Side-chain replacements in a minibinder against an MqsR family toxin

A phenylalanine set in an acidic loop is the landmark of this site on a type II toxin-antitoxin system MqsR family toxin from Thermotoga petrophila. Beside it lie hydrophobic strand residues and a loop containing two consecutive glycines. A 93-residue minibinder meets this surface mainly through its second helix, fourth helix and C-terminal tail.

Target sequence: MLNVELFLIEFRKAIRLQKATVIGGRKKNRDLASKLGWTYEDILNFLFEELEPAHCISGPEGERDPQFDPGIIFKFKVKIENIDVYVKIKKILEEDFFVVISFHEAER

Starting binder: SEEAELAGLSEEEKVKRRAFLNRMAEHFKTVAGELDYGYADLGMSKAELEAFAKKRLAEFKAANPDPSYEKDHPLLEKFLNRKIKYLFAPEDH

Predicted structure:
Amino acid sequence: MLNVELFLIEFRKAIRLQKATVIGGRKKNRDLASKLGWTYEDILNFLFEELEPAHCISGPEGERDPQFDPGIIFKFKVKIENIDVYVKIKKILEEDFFVVISFHEAER
Amino acid sequence: SEEAELAGLSEEEKVKRRAFLNRMAEHFKTVAGELDYGYADLGMSKAELEAFAKKRLAEFKAANPDPSYEKDHPLLEKFLNRKIKYLFAPEDH
Repeated sequence: MLNVELFLIEFRKAIRLQKATVIGGRKKNRDLASKLGWTYEDILNFLFEELEPAHCISGPEGERDPQFDPGIIFKFKVKIENIDVYVKIKKILEEDFFVVISFHEAER
Repeated sequence: SEEAELAGLSEEEKVKRRAFLNRMAEHFKTVAGELDYGYADLGMSKAELEAFAKKRLAEFKAANPDPSYEKDHPLLEKFLNRKIKYLFAPEDH
């Protein structure tokens, strides 16, 4: 199983190589981006610079839905401007492609 | 890799190659954002977004002819289609 440190190294590399994207059109993700005044590129830049292993709250987890690509999922919580933010990142194993599935205010 | 692709190129050729890669990256970022907008604000269907992504990549290819892009084109389309798939994932996914 990959540890979170290796996962984040690979994620940052994927960002540099244009192999990472944010699923920014999802309502909760869009709502937080709008609240912060951030573009989706700003989200990736923040995660590149500031996301650390200590923020990890869950993972590695596999993909539970057989309709979605096999992958490795890690979940994080970070504080941005006094907002607790939930981050869910999936590595799609076939091509080392990363998706930021969740970037939104943490639920209570 | 970018280093391997640049090996043996003159400085002028390296500048042109880096400029092309930068234009490709910027176009890809623009289209990825347009998919978010099309989904969230315009209510576009999955099929409509897939057709849109295909069209936008074809526009880049036509405007920026470069034989080296042929290998990247299908990978970028696959990437955008995967983003579309995740836009339509259930809310709790």

All structures and binding changes here are computed predictions, and none has been observed experimentally. Each candidate is compared with the parent sequence, the best design up to that point. Replacements are always in the binder.

1. Y39→F/Y86→D changes two tyrosines. Y39 rests on target G25, while Y86 packs among target I23, F68, K90, I92 and I101 and hydrogen-bonds to D69 and K90. The pair is predicted to weaken binding greatly. F39 keeps its contact, but D86 reaches only I23. A small, charged group in this largely hydrophobic patch is the likelier culprit, though neither replacement is tested alone.

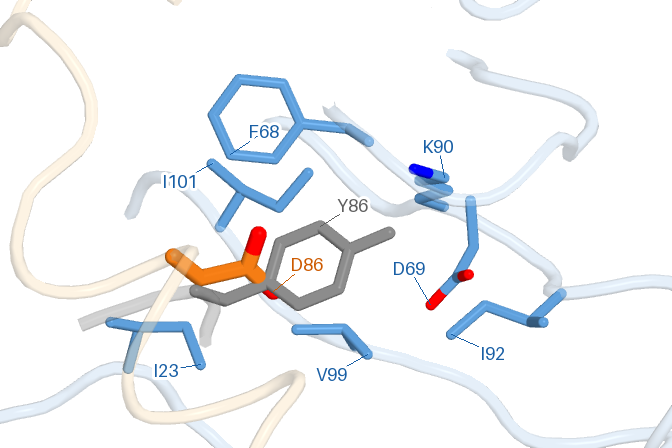
Y86→D near target I23, F68, K90 and I101, with the old side chain gray, the new one orange and target residues blue. Dashes in these pictures mark polar contacts in a single prediction; some don't hold up in repeat predictions, and the text doesn't count them.

2. D36→Y replaces a helix 2 aspartate that hydrogen-bonds to the backbone of target G24 and G25 and touches target Y40. The candidate scores far below the parent sequence and cannot be placed reliably. Glycines leave their backbone accessible to a short carboxylate, and a bulky ring probably cannot reproduce that fit.

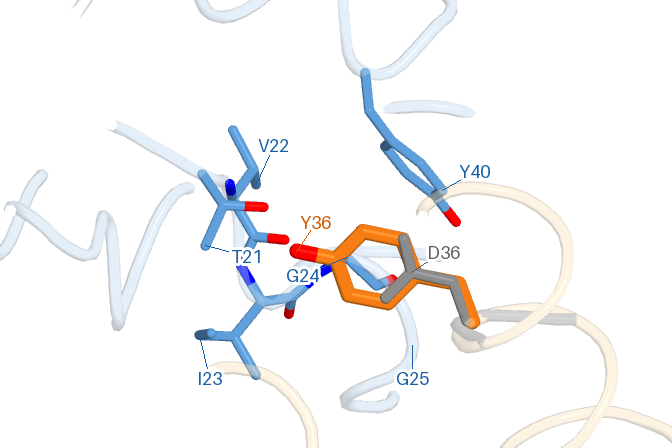
D36→Y overlaid on the parent pose, beside target G24, G25 and Y40.

3. Y39→W enlarges the ring lying against target G25. It is predicted to bind worse. Tryptophan adds contact with target R26, but the binder's K78 loses its salt bridge to target E94, and its Y86 the hydrogen bond to target D69. The larger ring may shift how the binder sits.

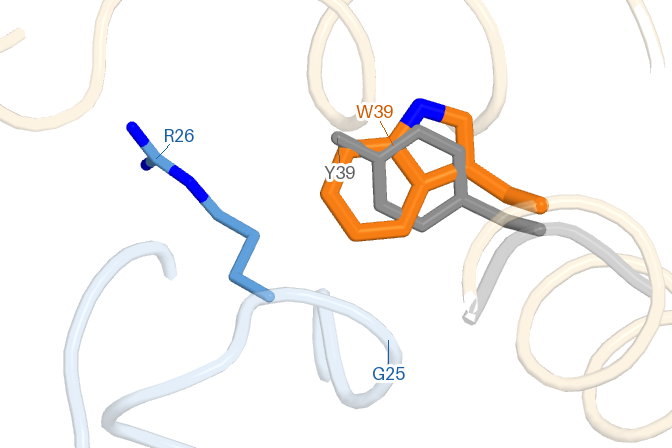
Y39→W with target G25 and R26.

4. D41→N removes the charge from a salt bridge with target R30. Predicted binding is essentially unchanged. Asparagine makes no lasting contact, and the link from binder K78 to target E94 also goes, so neither ion pair seems to contribute much. D41 stays.

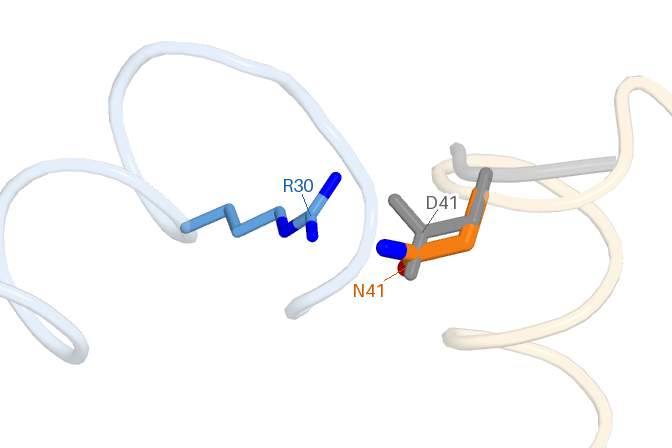
D41→N with target R30.

5. P90→V alters a tail proline that touches target F68 and makes a backbone hydrogen bond to target R26. This is a much poorer predicted binder, with no dependable pose. Proline restricts backbone rotation and may hold the tail in shape for that bond.

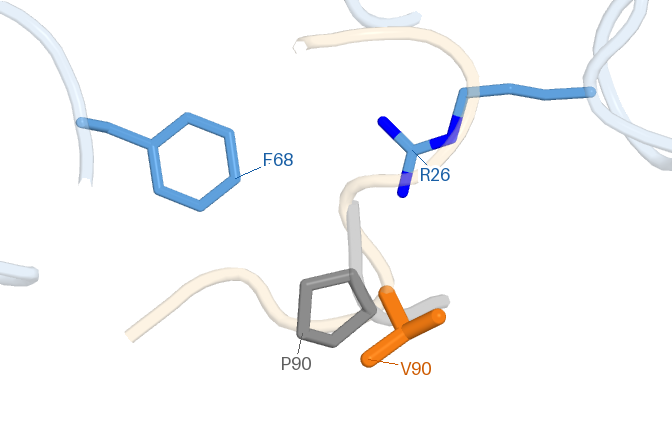
P90→V overlaid on the parent pose, near target R26 and F68.

6. Y86→K/L87→Q changes the ring among target I23, F68 and I101 together with the leucine against target I23 and G25. The candidate comes out far behind in the prediction, and its placement is uncertain. Two polar side chains probably cover this nonpolar surface poorly, although their effects cannot be separated.

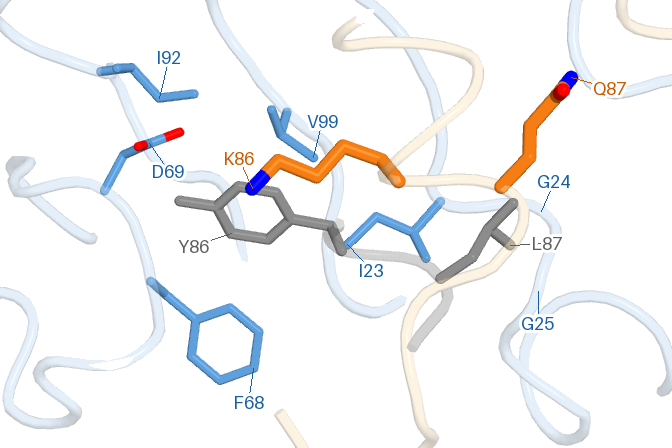
Y86→K/L87→Q near target I23, G25, F68 and I92.

7. D36→V puts a compact, branched hydrocarbon where aspartate bonds to the backbone of target G24 and G25. Predicted binding weakens sharply, and no reliable complex emerges. Since valine fares as badly as tyrosine, lost hydrogen bonding is a better explanation than bulk alone.

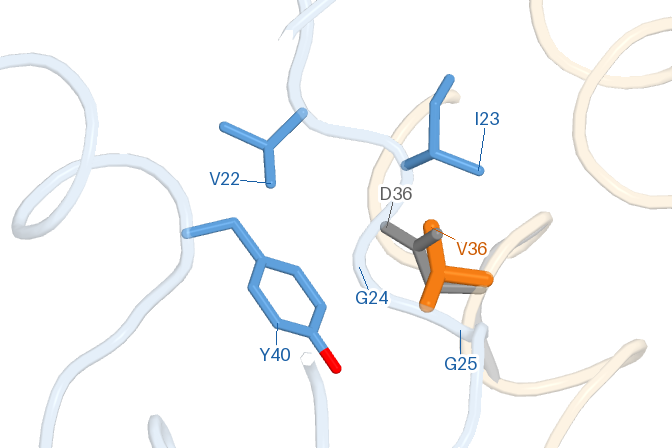
D36→V overlaid on the parent pose, beside target G24, G25 and Y40.

8. Y86→F removes only the hydroxyl from the tyrosine that packs on target I23 and F68 and bonds to D69 and K90. This is predicted to strengthen binding, and F86 enters the parent sequence. The ring keeps target I23, F68, K90 and I101 and trades I92 for V99, while binder K83 gains contact with target I23. The hydrogen bonds go, suggesting that nonpolar packing matters more here.

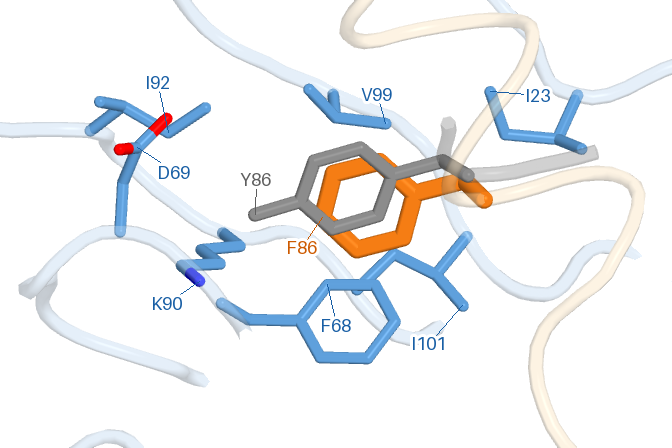
Y86→F among target I23, F68, D69, K90, V99 and I101.

9. F79→R replaces a helix 4 ring that now lies against target E95 and F97. The candidate scores far below the parent sequence and has no trustworthy pose. With no contacts to inspect, the cause is unclear, and the result speaks only for arginine in this particular sequence.

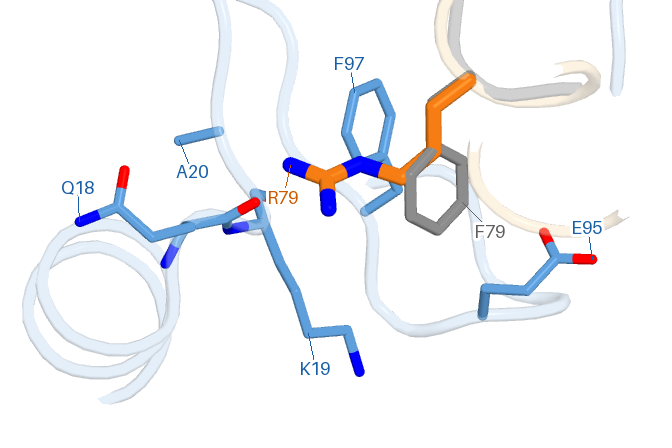
F79→R overlaid on the parent pose, near target K19, E95 and F97.

10. F28→E changes a helix 2 residue that only grazes target Q18. It is predicted to bind much worse. Glutamate brushes target Q18 and F97, while binder K78 loses packing on target E95 and binder R82 its salt bridge to target E94. These changes hardly explain so large a drop; the phenylalanine may support the binder's own fold.

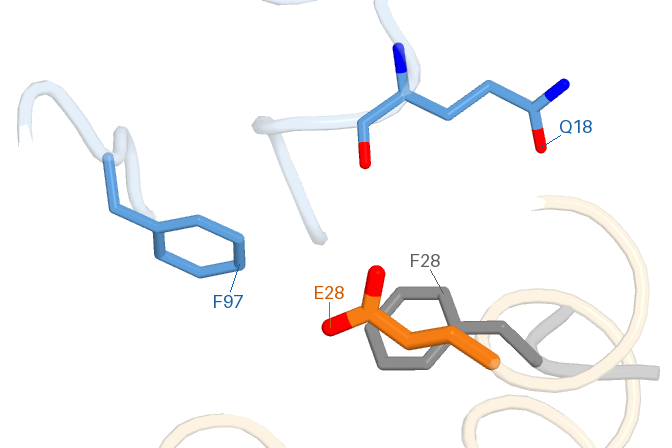
F28→E with target Q18 and F97.

11. L87→E/P90→Q replaces the leucine on target I23 and G25 and the proline whose backbone bonds to target R26. Together they make a far poorer predicted binder. Those contacts survive, and E87 even adds hydrogen bonds to the backbone of target G25 and R26, but contacts with target Y40, E94 and I23 are lost elsewhere. Burying a carboxylate or loosening the tail could each outweigh the new bonds.

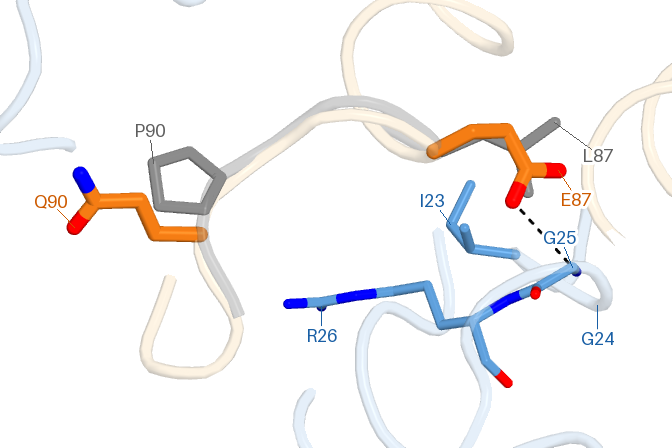
L87→E/P90→Q beside target I23, G25 and R26.

12. D36→V/A40→Q changes the aspartate on target G24 and G25 and the alanine against target G25 and R30. The pair falls far behind in the prediction, without a settled pose. Valine alone had this effect in the earlier parent sequence, so little can be concluded about glutamine.

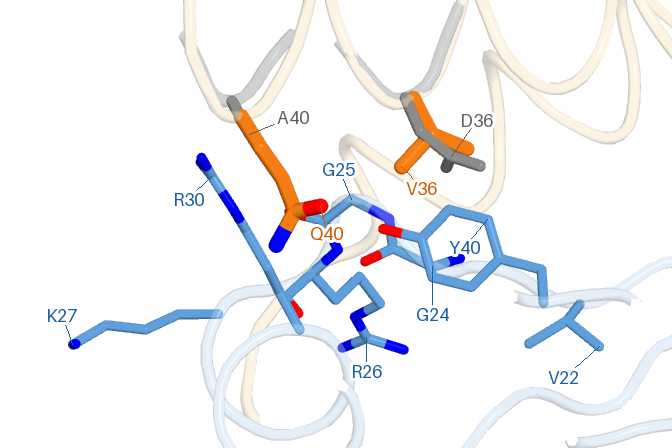
D36→V/A40→Q overlaid on the parent pose, near target G24, G25, R30 and Y40.

13. L75→F/K78→Q alters a leucine just reaching target E95 and a lysine salt-bridged to target E94 and E95. Binding is predicted to weaken greatly, and the binder's position becomes uncertain. Added bulk at 75, a poorly suited side chain at 78, or both could be responsible.

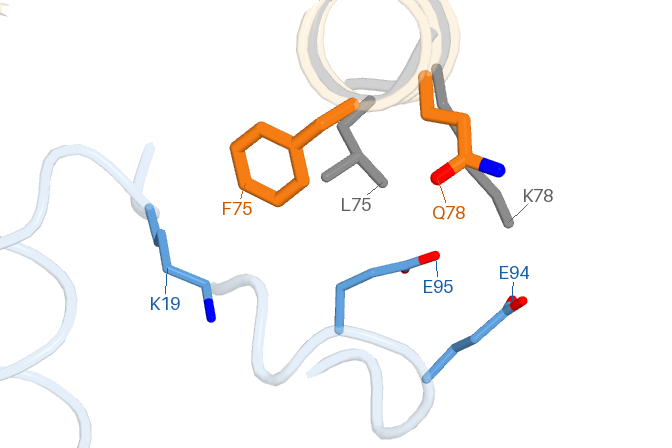
L75→F/K78→Q overlaid on the parent pose, near target K19, E94 and E95.

14. P74→A/K83→H replaces a helix 4 proline with no stable target contact and a lysine that touches target I23 and bonds to the backbone of V22. The candidate scores above the parent sequence, and both replacements are kept. A74 makes no steady contact, and H83 retains only I23. Binder N22 gains a hydrogen bond to target Q18 and binder F28 packs against target T21, while some contacts with target Y40, E94 and E95 disappear. Alanine may regularize the helix, or histidine may sit better on I23; neither is isolated.

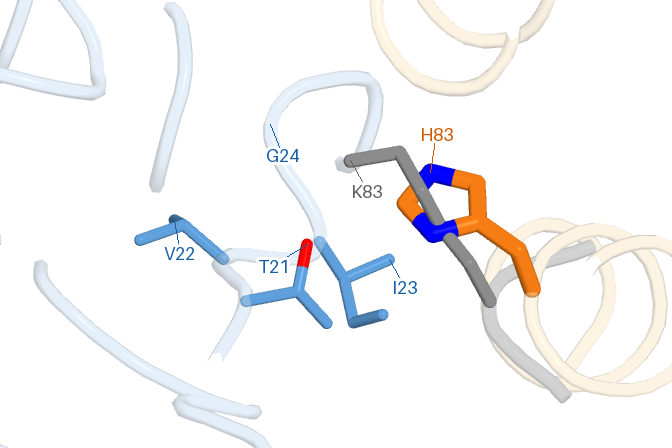
K83→H beside target T21, V22, I23 and G24.

15. E26→D shortens a helix 2 side chain at the edge of target Q18. The prediction comes out about level, and E26 stays. Aspartate remains just as marginal. Binder E91 gains a salt bridge to target K28 and binder L75 meets target E95, while binder N22 loses its bond to target Q18, with no evident net effect.

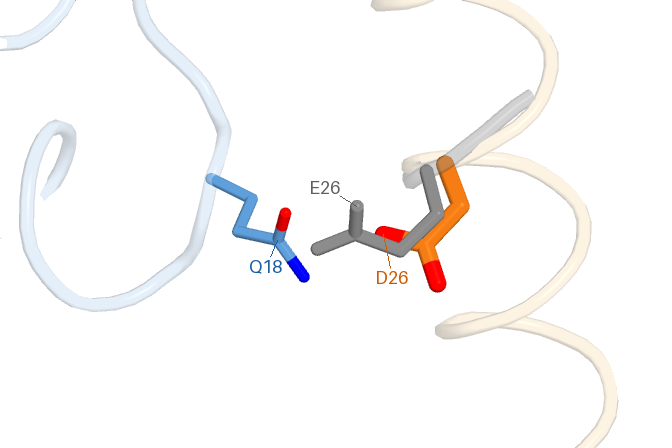
E26→D with target Q18.

16. F79→R again replaces the ring on target E95 and F97, now with A74 and H83 present. This time it is predicted to bind better, and R79 joins the parent sequence. Arginine keeps contact with F97 and forms a salt bridge to E95, on which binder L75 and K78 now also pack. Its long stem and charged tip plausibly suit an aromatic residue beside an acid. The reversal from candidate 9 points to P74→A/K83→H, perhaps because one nearby positive charge is gone or the helix sits differently.

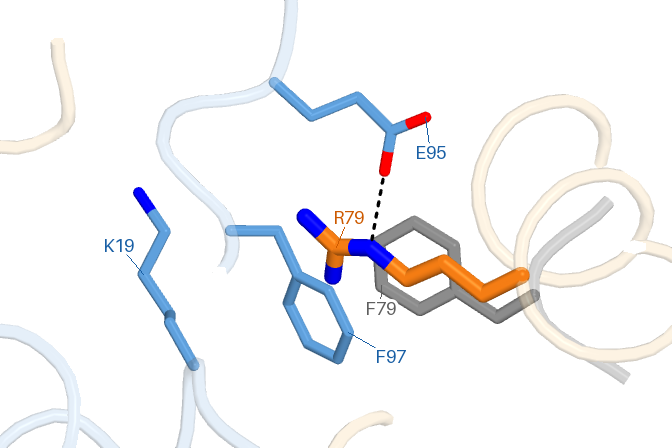
F79→R with target K19, E95 and F97.

17. K78→H replaces the lysine paired with target E94 and E95. The candidate scores about the same as the parent sequence, which keeps K78. Histidine instead packs against target D69 and hydrogen-bonds to it. That contact may compensate, or binder R79 and R82 may already satisfy the acidic patch.

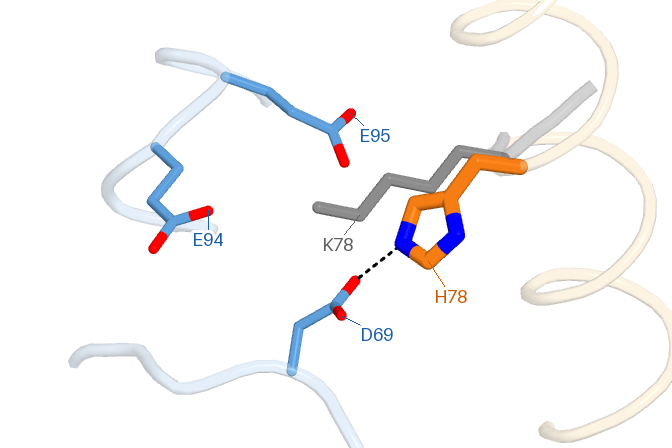
K78→H with target D69, E94 and E95.

18. A40→M lengthens the small side chain against target R30. Predicted binding hardly moves, and A40 is retained. Methionine also reaches target G25 and K27, and binder F86 gains a backbone bond to target R26, while binder K78 loses packing on target E95. Extra contact along this polar rim apparently buys little.

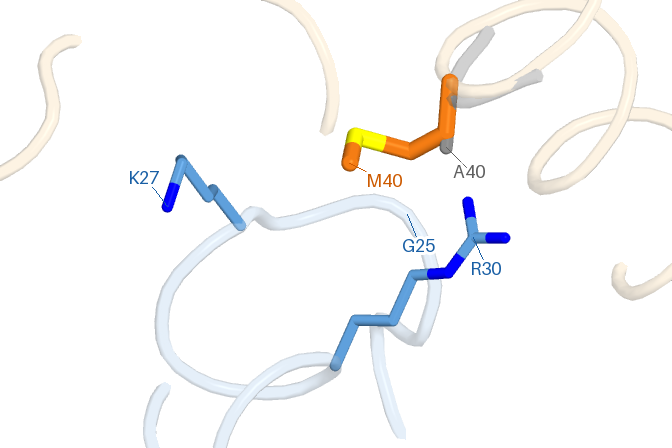
A40→M with target G25, K27 and R30.

The best design is candidate 16, carrying P74→A/F79→R/K83→H/Y86→F. It is predicted to bind far better than the starting binder, and its interface is modelled with confidence.

Final binder: SEEAELAGLSEEEKVKRRAFLNRMAEHFKTVAGELDYGYADLGMSKAELEAFAKKRLAEFKAANPDPSYEKDHALLEKRLNRHIKFLFAPEDH

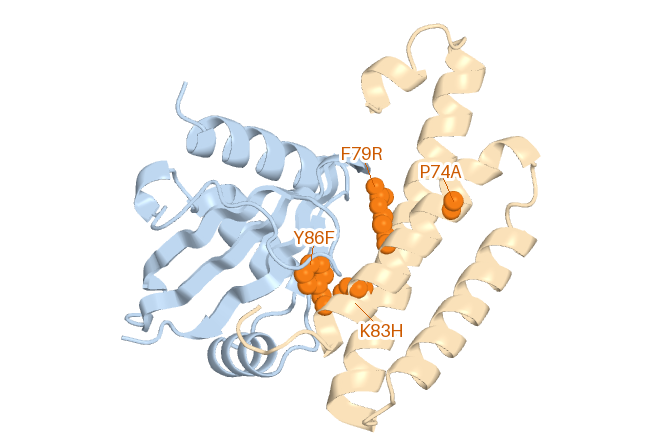
The final complex, with the target pale blue, the binder pale orange and side chains that differ from the start as orange spheres.

The predictions favor a nonpolar ring at binder position 86, against target I23, F68, V99 and I101, with leucine beside it at 87. They favor aspartate at 36 to engage the backbone of target G24 and G25, and proline at 90, where the tail meets target R26. Near target D69, E94 and E95, the preferred design presents basic side chains at 78, 79 and 82, although histidine serves equally at 78 and arginine at 79 helps only once A74 and H83 are present.

Charged or polar replacements at binder positions 86 and 87 appear only in poorer predicted binders. The predictions also argue against hydrophobic side chains at 36, tryptophan at 39, glutamate at 28 and the L75→F/K78→Q pair. Binder positions 26, 40 and 41 tolerate the single replacements tried, without predicted gain. Added contacts alone are a poor guide here: the chemistry has to suit the target surface and the neighboring binder residues.